Student: The target is a pentatricopeptide repeat-containing protein from a monocot, and its largely helical site is crowded with glutamates and arginines, with some hydrophobic residues among them. How does a nanobody grip a surface so well suited to water?

The target sequence: MGRRWVAVGLVGEGRRVWEGMGRRGVKKGVEHYTCMVDLLGRRGHVEEAEALIVEGMVMEEGVEPDEAMWAALLGACRVHGRVDVAERVAQRIYG

The starting nanobody: QVQLVESGGGLVQPGRSLRLSCAASGYSRPFYYMAWYRQAPGKQRELVASITISGSTNYADSVKGRFTISRDNGKNTVYLQMNSLKPEDTAVYYCNVGPLKYWGQGTQVTVSS

Co-folded model of the target and the binder:
Amino acid sequence: MGRRWVAVGLVGEGRRVWEGMGRRGVKKGVEHYTCMVDLLGRRGHVEEAEALIVEGMVMEEGVEPDEAMWAALLGACRVHGRVDVAERVAQRIYG
Amino acid sequence: QVQLVESGGGLVQPGRSLRLSCAASGYSRPFYYMAWYRQAPGKQRELVASITISGSTNYADSVKGRFTISRDNGKNTVYLQMNSLKPEDTAVYYCNVGPLKYWGQGTQVTVSS
């Protein structure tokens, strides 16, 4: 169900589904975060994707991102020419 | 509990300016991500501007050059300076922090002659 809106690539639709989960009390897992990060990254919304991982996922929910999620964000930064975001993210990962 | 207090909305003539503020309380650290969204009647809520704790900003194409987002980390407050306002900027403006998690109740901005 959640992957259908990601496959369509509609950021506005994805946000609506995401907000609806919150209103219904549906707990978001790694899979939901991965789908949203991927959707945001493909649309060039890399600051939102970064914040979703760093603040929304890790700090607020205590959900640990896997290596593939960070790679997806870095990949999106490279595709959209966002060297500034990529450097910041790499520094967070590797120190 | 996180509380968001928005202010600065109102009715203004085209070409005028407004400054929105959103103060966050009930959080022990500055939010990494702070943003303004807006929703006009019958339309989807859309991102207007966002700013990260390091000062990185992003703007919707429709507001670039007219709106400026800024923040005060010590007050955990985000601002939106809206210049050269147009009737199409009429909407309820919402503050968002903890990306897509905490929302203000909204402040109405109406641009009309």

Tutor: It has to repay the cost of displacing that water, through close packing or well-placed polar partners. All structures and changes in binding here are predicted, not measured. Numbering runs sequentially along each chain, without an antibody scheme. Every replacement is made in the nanobody and judged against the incumbent, the best design so far. The starting design has no reliable pose on the target.

Student: What verdict would you give Leu100Ile, in CDR3?

Tutor: Unfavourable; predicted binding goes down. Isoleucine moves the branch nearer the backbone without adding size. Neither version docks convincingly, so no contacts explain the drop.

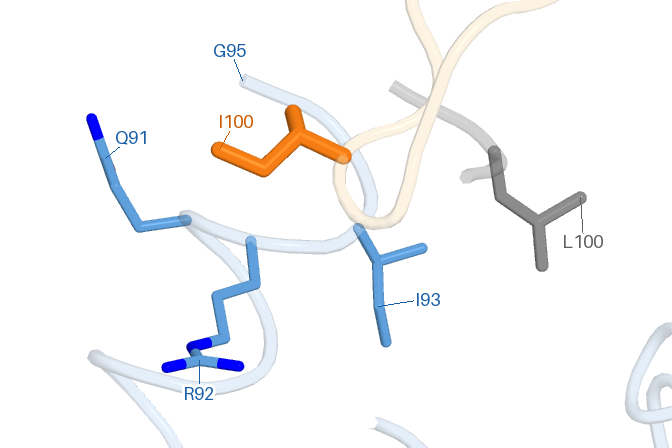
Leu100Ile near target Gln91, Arg92, Ile93 and Gly95, with the old binder laid onto the new pose, the old side chain gray, the new one orange and target residues blue. Here and below, any dashes link polar atoms that lie close in one sampled model; only those that persist from model to model count as bonds in the text.

Student: After Tyr32Pro, in CDR1, does the nanobody bind more or less avidly?

Tutor: Less avidly, the prediction suggests. Proline removes an aromatic ring and constrains the backbone, but with the pose still uncertain, neither can be blamed.

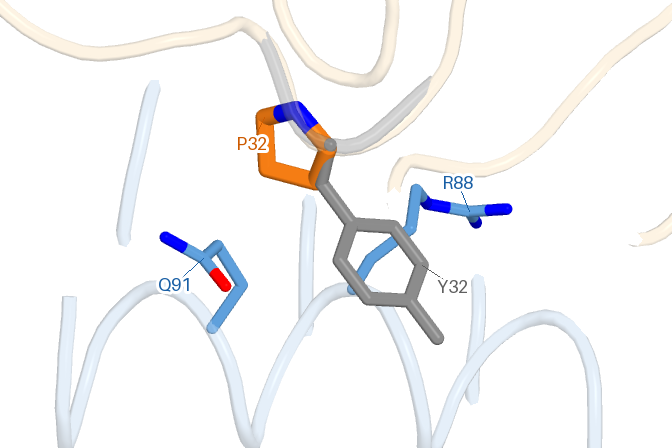
Tyr32Pro near target Arg88 and Gln91, with the old binder laid onto the new pose.

Student: Does Leu100Trp compromise recognition of the target?

Tutor: No, predicted recognition improves, and this variant becomes the incumbent. A credible pose appears, with the tryptophan against target Trp18, Met36, Leu40 and Leu52, as well as Arg15 and Glu48. Its broad ring probably covers this hydrophobic patch in a way the smaller leucine and isoleucine cannot.

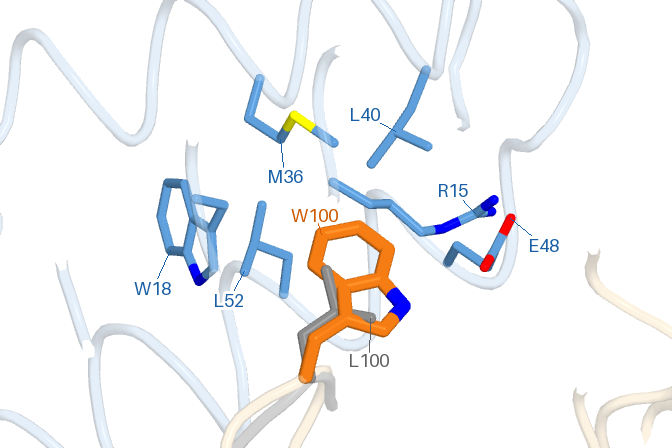
Leu100Trp with target Arg15, Trp18, Met36, Leu40, Glu48 and Leu52.

Student: Does Arg29Leu, in CDR1, do anything to binding at all?

Tutor: Yes, it greatly weakens predicted binding. The arginine lies against target Met59 and forms a salt bridge with Glu60; with leucine, the pose becomes unreliable. Either the lost charge or a greasy group beside an acidic surface could be responsible.

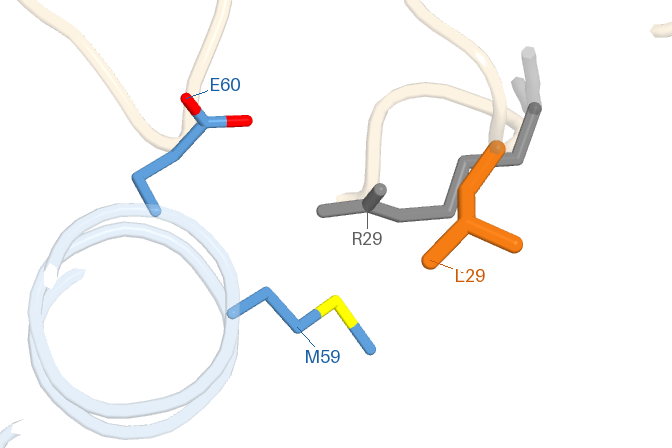
Arg29Leu near target Met59 and Glu60, with the variant laid onto the earlier pose.

Student: Should Lys101Gly, in CDR3, go into an affinity-maturation round?

Tutor: No; it is predicted to undermine binding. The lysine pairs with target Glu60 and Glu61. Glycine offers them nothing and may loosen the loop next to the nanobody's Trp100. No dependable pose remains.

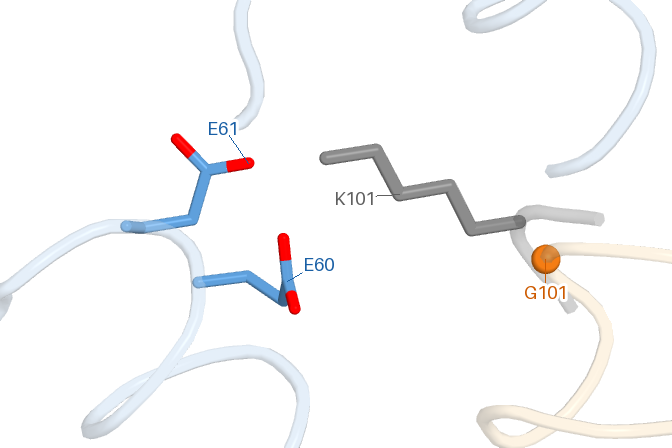
Lys101Gly with target Glu60 and Glu61.

Student: Does the Gly98Lys variant, also in CDR3, bind more tightly than the incumbent?

Tutor: No, far less tightly in the model. Glycine only grazes target Glu55, and with lysine the complex has no trustworthy arrangement. A positive charge looks apt beside a glutamate, so I suspect there is too little room for the side chain.

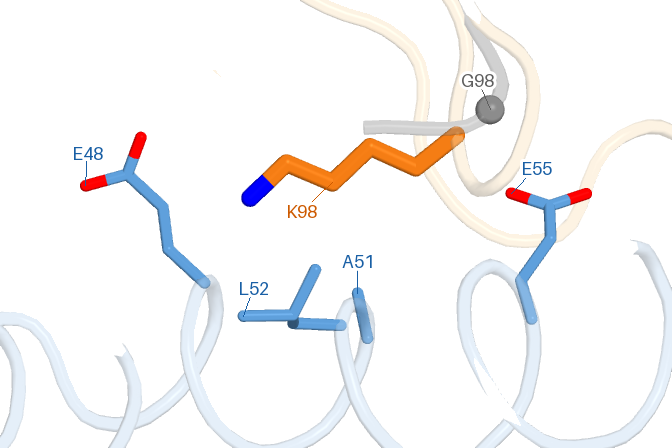
Gly98Lys near target Glu48, Ala51, Leu52 and Glu55, with the variant laid onto the earlier pose.

Student: What is your verdict on Lys101Tyr?

Tutor: Unfavourable; computed binding falls. Tyrosine hydrogen-bonds to the target's Tyr33 and Glu61 and rests against its Gly56 and Glu60, but both salt bridges are gone. Together with the glycine result, this suggests that position 101 benefits from a positive charge, which neutral contacts do not replace.

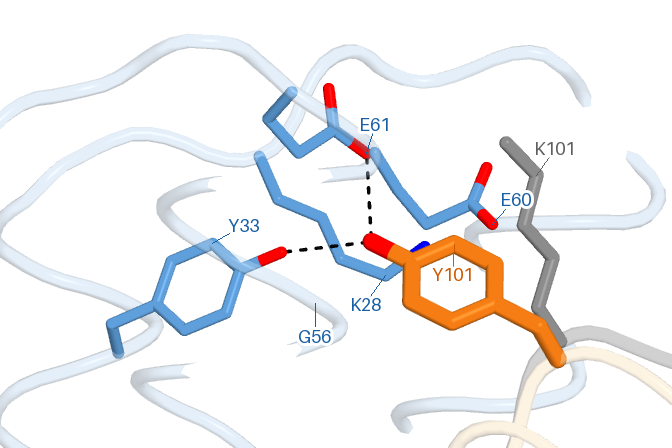
Lys101Tyr with target Lys28, Tyr33, Gly56, Glu60 and Glu61.

Student: With Tyr32Ser, is binding more or less avid?

Tutor: Much less avid, by prediction. In the incumbent, the tyrosine covers target Ala51, Val54 and Glu55, hydrogen-bonds to Arg92, and bonds to Glu55 through its backbone. Serine keeps a hydroxyl but lacks the ring and its reach, which may be why the pose is no longer credible.

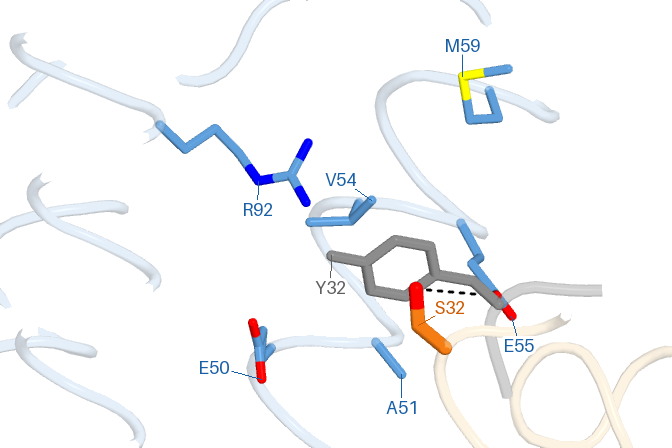
Tyr32Ser with target Glu50, Ala51, Val54, Glu55, Met59 and Arg92.

Student: Does Thr52Ile, in CDR2, compromise recognition?

Tutor: No, predicted recognition improves greatly, giving a new incumbent. Threonine has no consistent partner, whereas isoleucine leans on target Arg88, plausibly using the hydrocarbon stretch of that side chain.

The interface also shifts. The nanobody's Tyr32 reaches target Met59, and its framework Tyr37 and Leu47 meet Glu48. Its Lys101 loses the salt bridge to Glu61, and its Tyr102 a hydrogen bond to Glu60. The gain may therefore reflect better overall seating as well as the local contact.

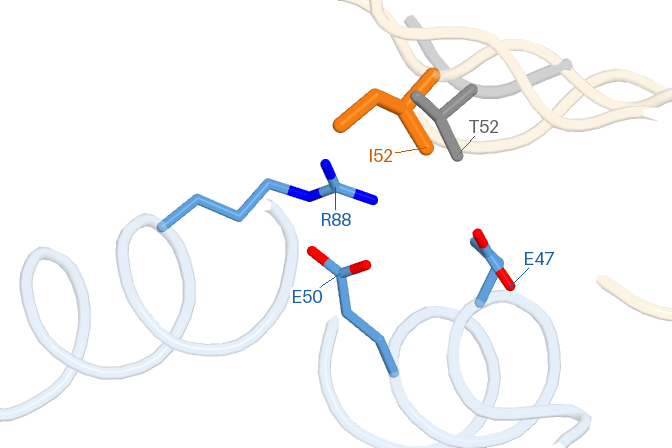
Thr52Ile with target Glu47, Glu50 and Arg88.

Student: Does Tyr32Phe do anything to binding?

Tutor: Not really, it is predicted to be neutral, so tyrosine stays. The hydroxyl's hydrogen bond, now to target Glu50, disappears, as does contact with Met59. Phenylalanine still covers Val54 and Glu55, adds packing against Glu50 and Ala51, and keeps the backbone bond to Glu55. The ring seems to matter more than the hydroxyl.

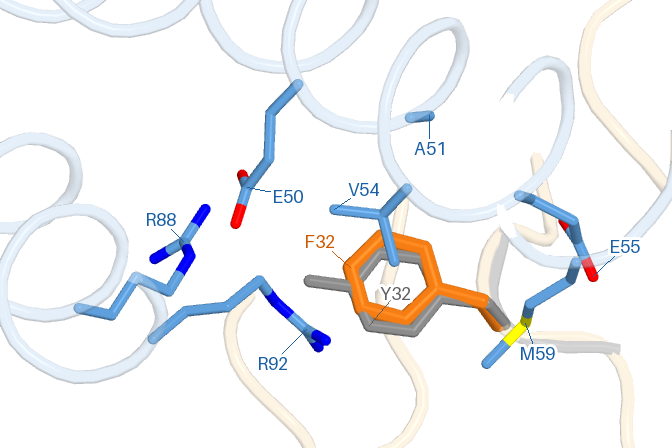
Tyr32Phe with target Glu50, Ala51, Val54, Glu55 and Met59.

Student: Should Tyr32Val go forward for maturation?

Tutor: No; it is expected to undermine binding severely. Valine touches target Ala51 and Glu55 and retains the backbone bond, but loses Glu50, Val54 and Met59. Elsewhere, the nanobody's Arg29 loses its salt bridge to Glu60 and its Tyr37 leaves Glu48, and new contacts, such as its Ile52 with target Glu47, do not compensate. Hydrophobicity alone is apparently insufficient without the span of a ring.

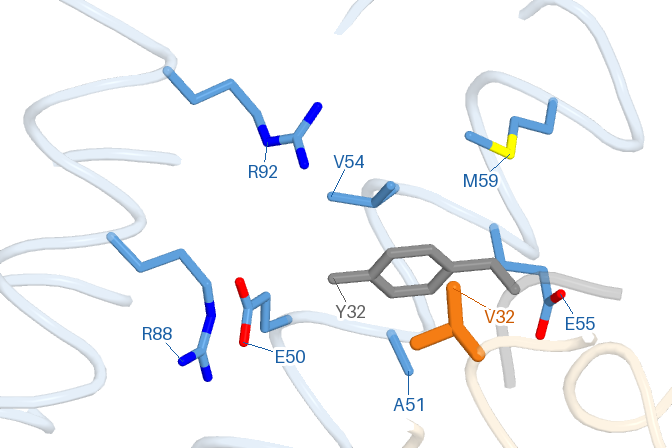
Tyr32Val with target Glu50, Ala51, Val54, Glu55 and Met59.

Student: Does the Ile52Gly variant bind more tightly than the incumbent?

Tutor: No, much less tightly, as modelled. Contact with target Arg88 vanishes, and glycine merely brushes Glu47. The nanobody's Tyr32 also shifts, losing Met59 and its hydrogen bond to Glu50 while settling against Glu50 and Ala51. Since threonine is inferior too, nonpolar bulk at 52 probably helps seat the neighbouring loop.

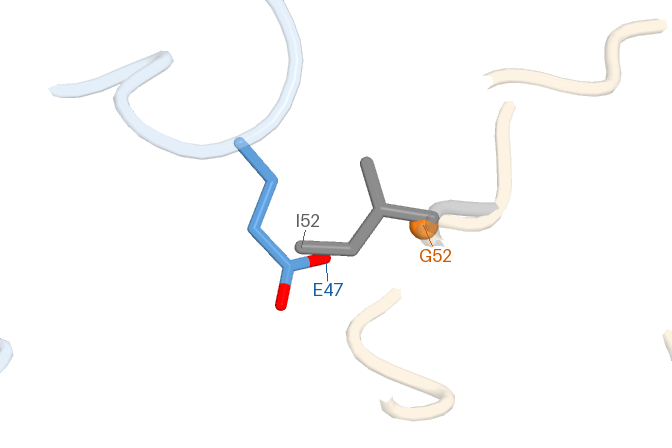
Ile52Gly near target Glu47, with the old binder laid onto the new pose.

Student: What verdict does Asn58Gly, in CDR2, get?

Tutor: Neutral; predicted binding is flat, and asparagine is kept. It rests against target Glu47, which glycine hardly reaches. That contact appears to contribute little, so touching the target does not by itself make a residue important.

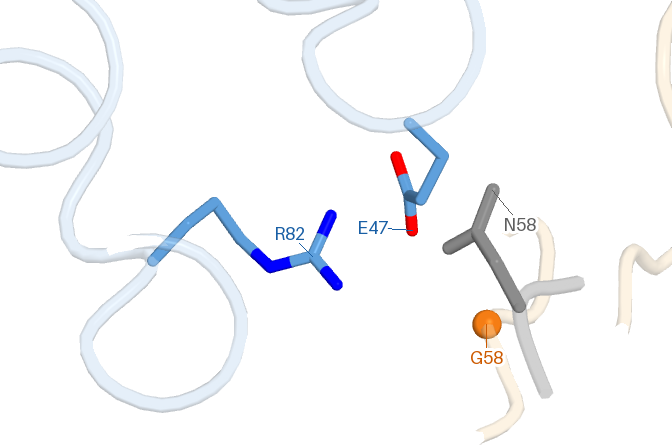
Asn58Gly with target Glu47 and Arg82.

Student: After Pro99Ala, in CDR3, does the nanobody bind more or less avidly?

Tutor: More avidly, the model indicates, and this is the new incumbent. Proline contacts target Ala51, Leu52 and Glu55; alanine keeps the first two. Meanwhile, the nanobody's Tyr32 gains packing against Glu50, and its Lys101 against Glu60. A smaller, less constrained residue may let the loop settle better, though the contacts do not establish that.

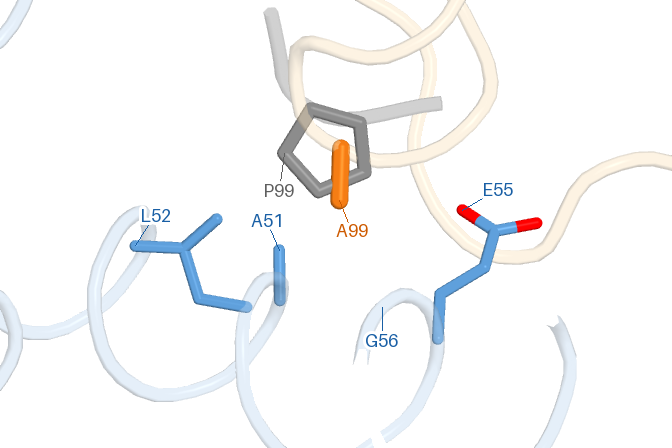
Pro99Ala with target Ala51, Leu52, Glu55 and Gly56.

Student: Does Gly98Glu compromise recognition?

Tutor: Yes, predicted recognition is badly compromised. Where glycine just skims target Glu55, the new carboxylate presses against both Glu55 and Glu60. The nanobody's Phe31, Gln44 and Lys101 lose packing against Glu55, Gly12 and Glu60, respectively. Repulsion is likely, but lysine also fares badly here, so crowding is probably involved.

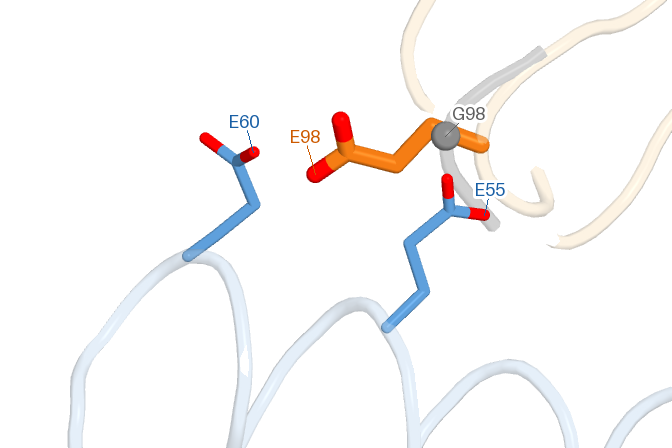
Gly98Glu with target Glu55 and Glu60.

Student: Does Arg29Asn have any effect on binding?

Tutor: Not really, the prediction is neutral, and arginine stays. In this incumbent it bridges to target Glu55 and Glu60 and lies against Met59, while asparagine has no lasting contact. The nanobody's Ala99 gains a backbone hydrogen bond to Glu55, though its Tyr27 and Lys101 lose packing against Glu60.

The arginine's salt bridges are thus dispensable in this design. Leucine's poor showing may reflect its hydrophobicity, or an earlier interface less able to absorb a loss.

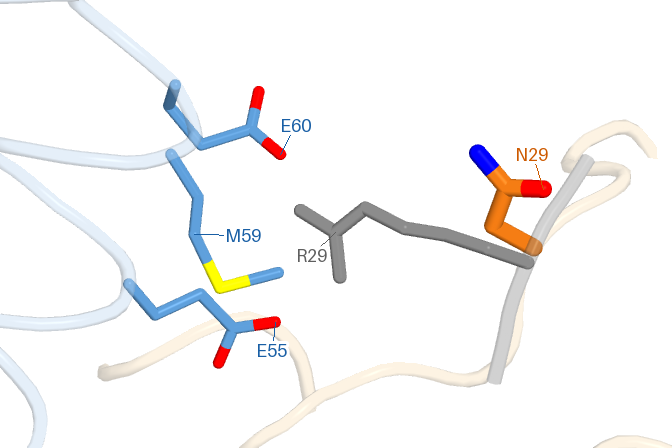
Arg29Asn with target Glu55, Met59 and Glu60.

Student: With Ala99 in place, should Tyr32Phe go into the maturation round?

Tutor: Optional; predicted binding seems unaffected, and the incumbent keeps tyrosine. Phenylalanine gives up the hydrogen bond to target Glu50 but preserves packing against Glu50, Val54, Glu55 and Met59, adds Ala51, and holds the backbone bond. Again, either ring serves.

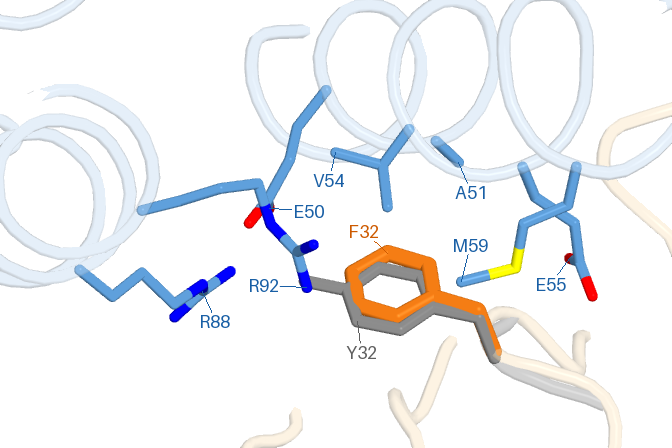
Tyr32Phe in the Ala99 design, with target Glu50, Ala51, Val54, Glu55 and Met59.

Student: Does the Tyr27Arg variant, in CDR1, bind more tightly than the incumbent?

Tutor: No, about as tightly by prediction, so it is not adopted. Tyrosine's packing and hydrogen bond with target Glu60 are exchanged for a salt bridge. That glutamate already pairs with the nanobody's Arg29 and Lys101, so another cation may add little.

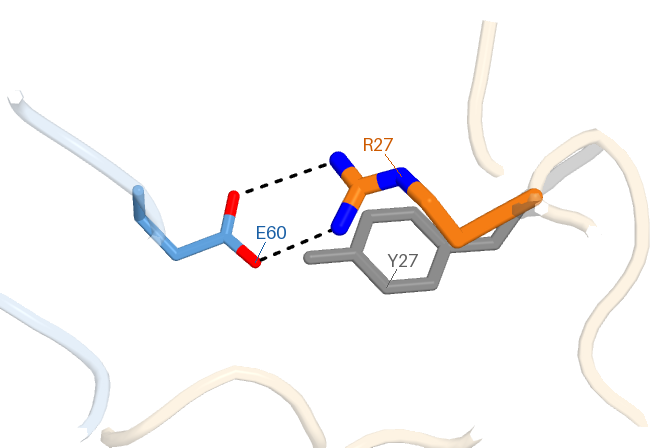
Tyr27Arg with target Glu60.

Student: And your verdict on Gly98Gln?

Tutor: Unfavourable; predicted binding goes down, though less than with glutamate. Glutamine reaches well beyond glycine to lie against target Glu55 and Glu60. The nanobody's Arg29 loses its bridge to Glu55, its Phe31 leaves that same residue, and its Gln44 leaves Gly12. Positive, negative and neutral side chains all do harm here, pointing to limited space, with charge perhaps adding to the penalty.

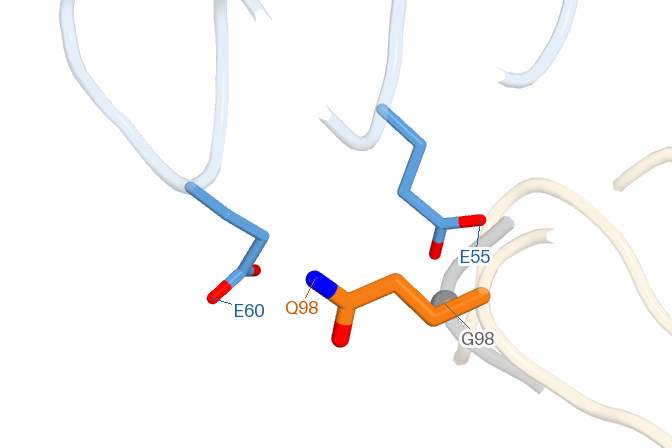
Gly98Gln with target Glu55 and Glu60.

Student: Which design is best overall?

Tutor: The one carrying Thr52Ile/Pro99Ala/Leu100Trp. It has a confidently modelled interface and is predicted to bind far better than the start.

Its sequence: QVQLVESGGGLVQPGRSLRLSCAASGYSRPFYYMAWYRQAPGKQRELVASIIISGSTNYADSVKGRFTISRDNGKNTVYLQMNSLKPEDTAVYYCNVGAWKYWGQGTQVTVSS

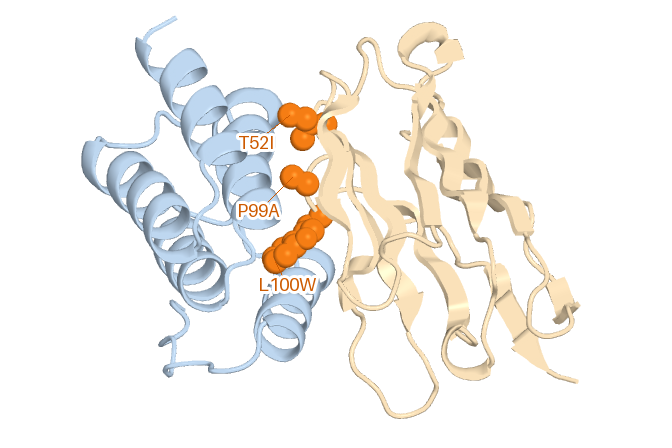
The whole final complex, with the target pale blue, the binder pale orange and the side chains that differ from the start as orange spheres.

Student: So what does this target want from a binder?

Tutor: The predictions favour well-fitted packing among the charges. On the nanobody, that means tryptophan at 100 for the target's Trp18, Met36, Leu40 and Leu52 patch, where it also hydrogen-bonds to Glu48. It means an aromatic ring at 32 across target Val54, Glu55 and Met59, and a nonpolar side chain such as isoleucine at 52 against Arg88. Beside the tryptophan, they favour glycine at 98, alanine at 99 and lysine at 101, facing target Glu60.

The framework takes part too, although its contribution is untested: the nanobody's Tyr37 and Leu47 meet target Glu48, and its Arg45 and Trp103 meet Arg15 and Glu19. Positions 27, 29 and 58 tolerate the replacements by arginine, asparagine and glycine, respectively, without predicted gain.

The predictions argue against long side chains at 98, small ones at 32 or 52, leucine at 29 and losing the charge at 101. Nor do they reward positive charge simply because the site is rich in glutamate: it seems to help only where it has room and a partner that needs it.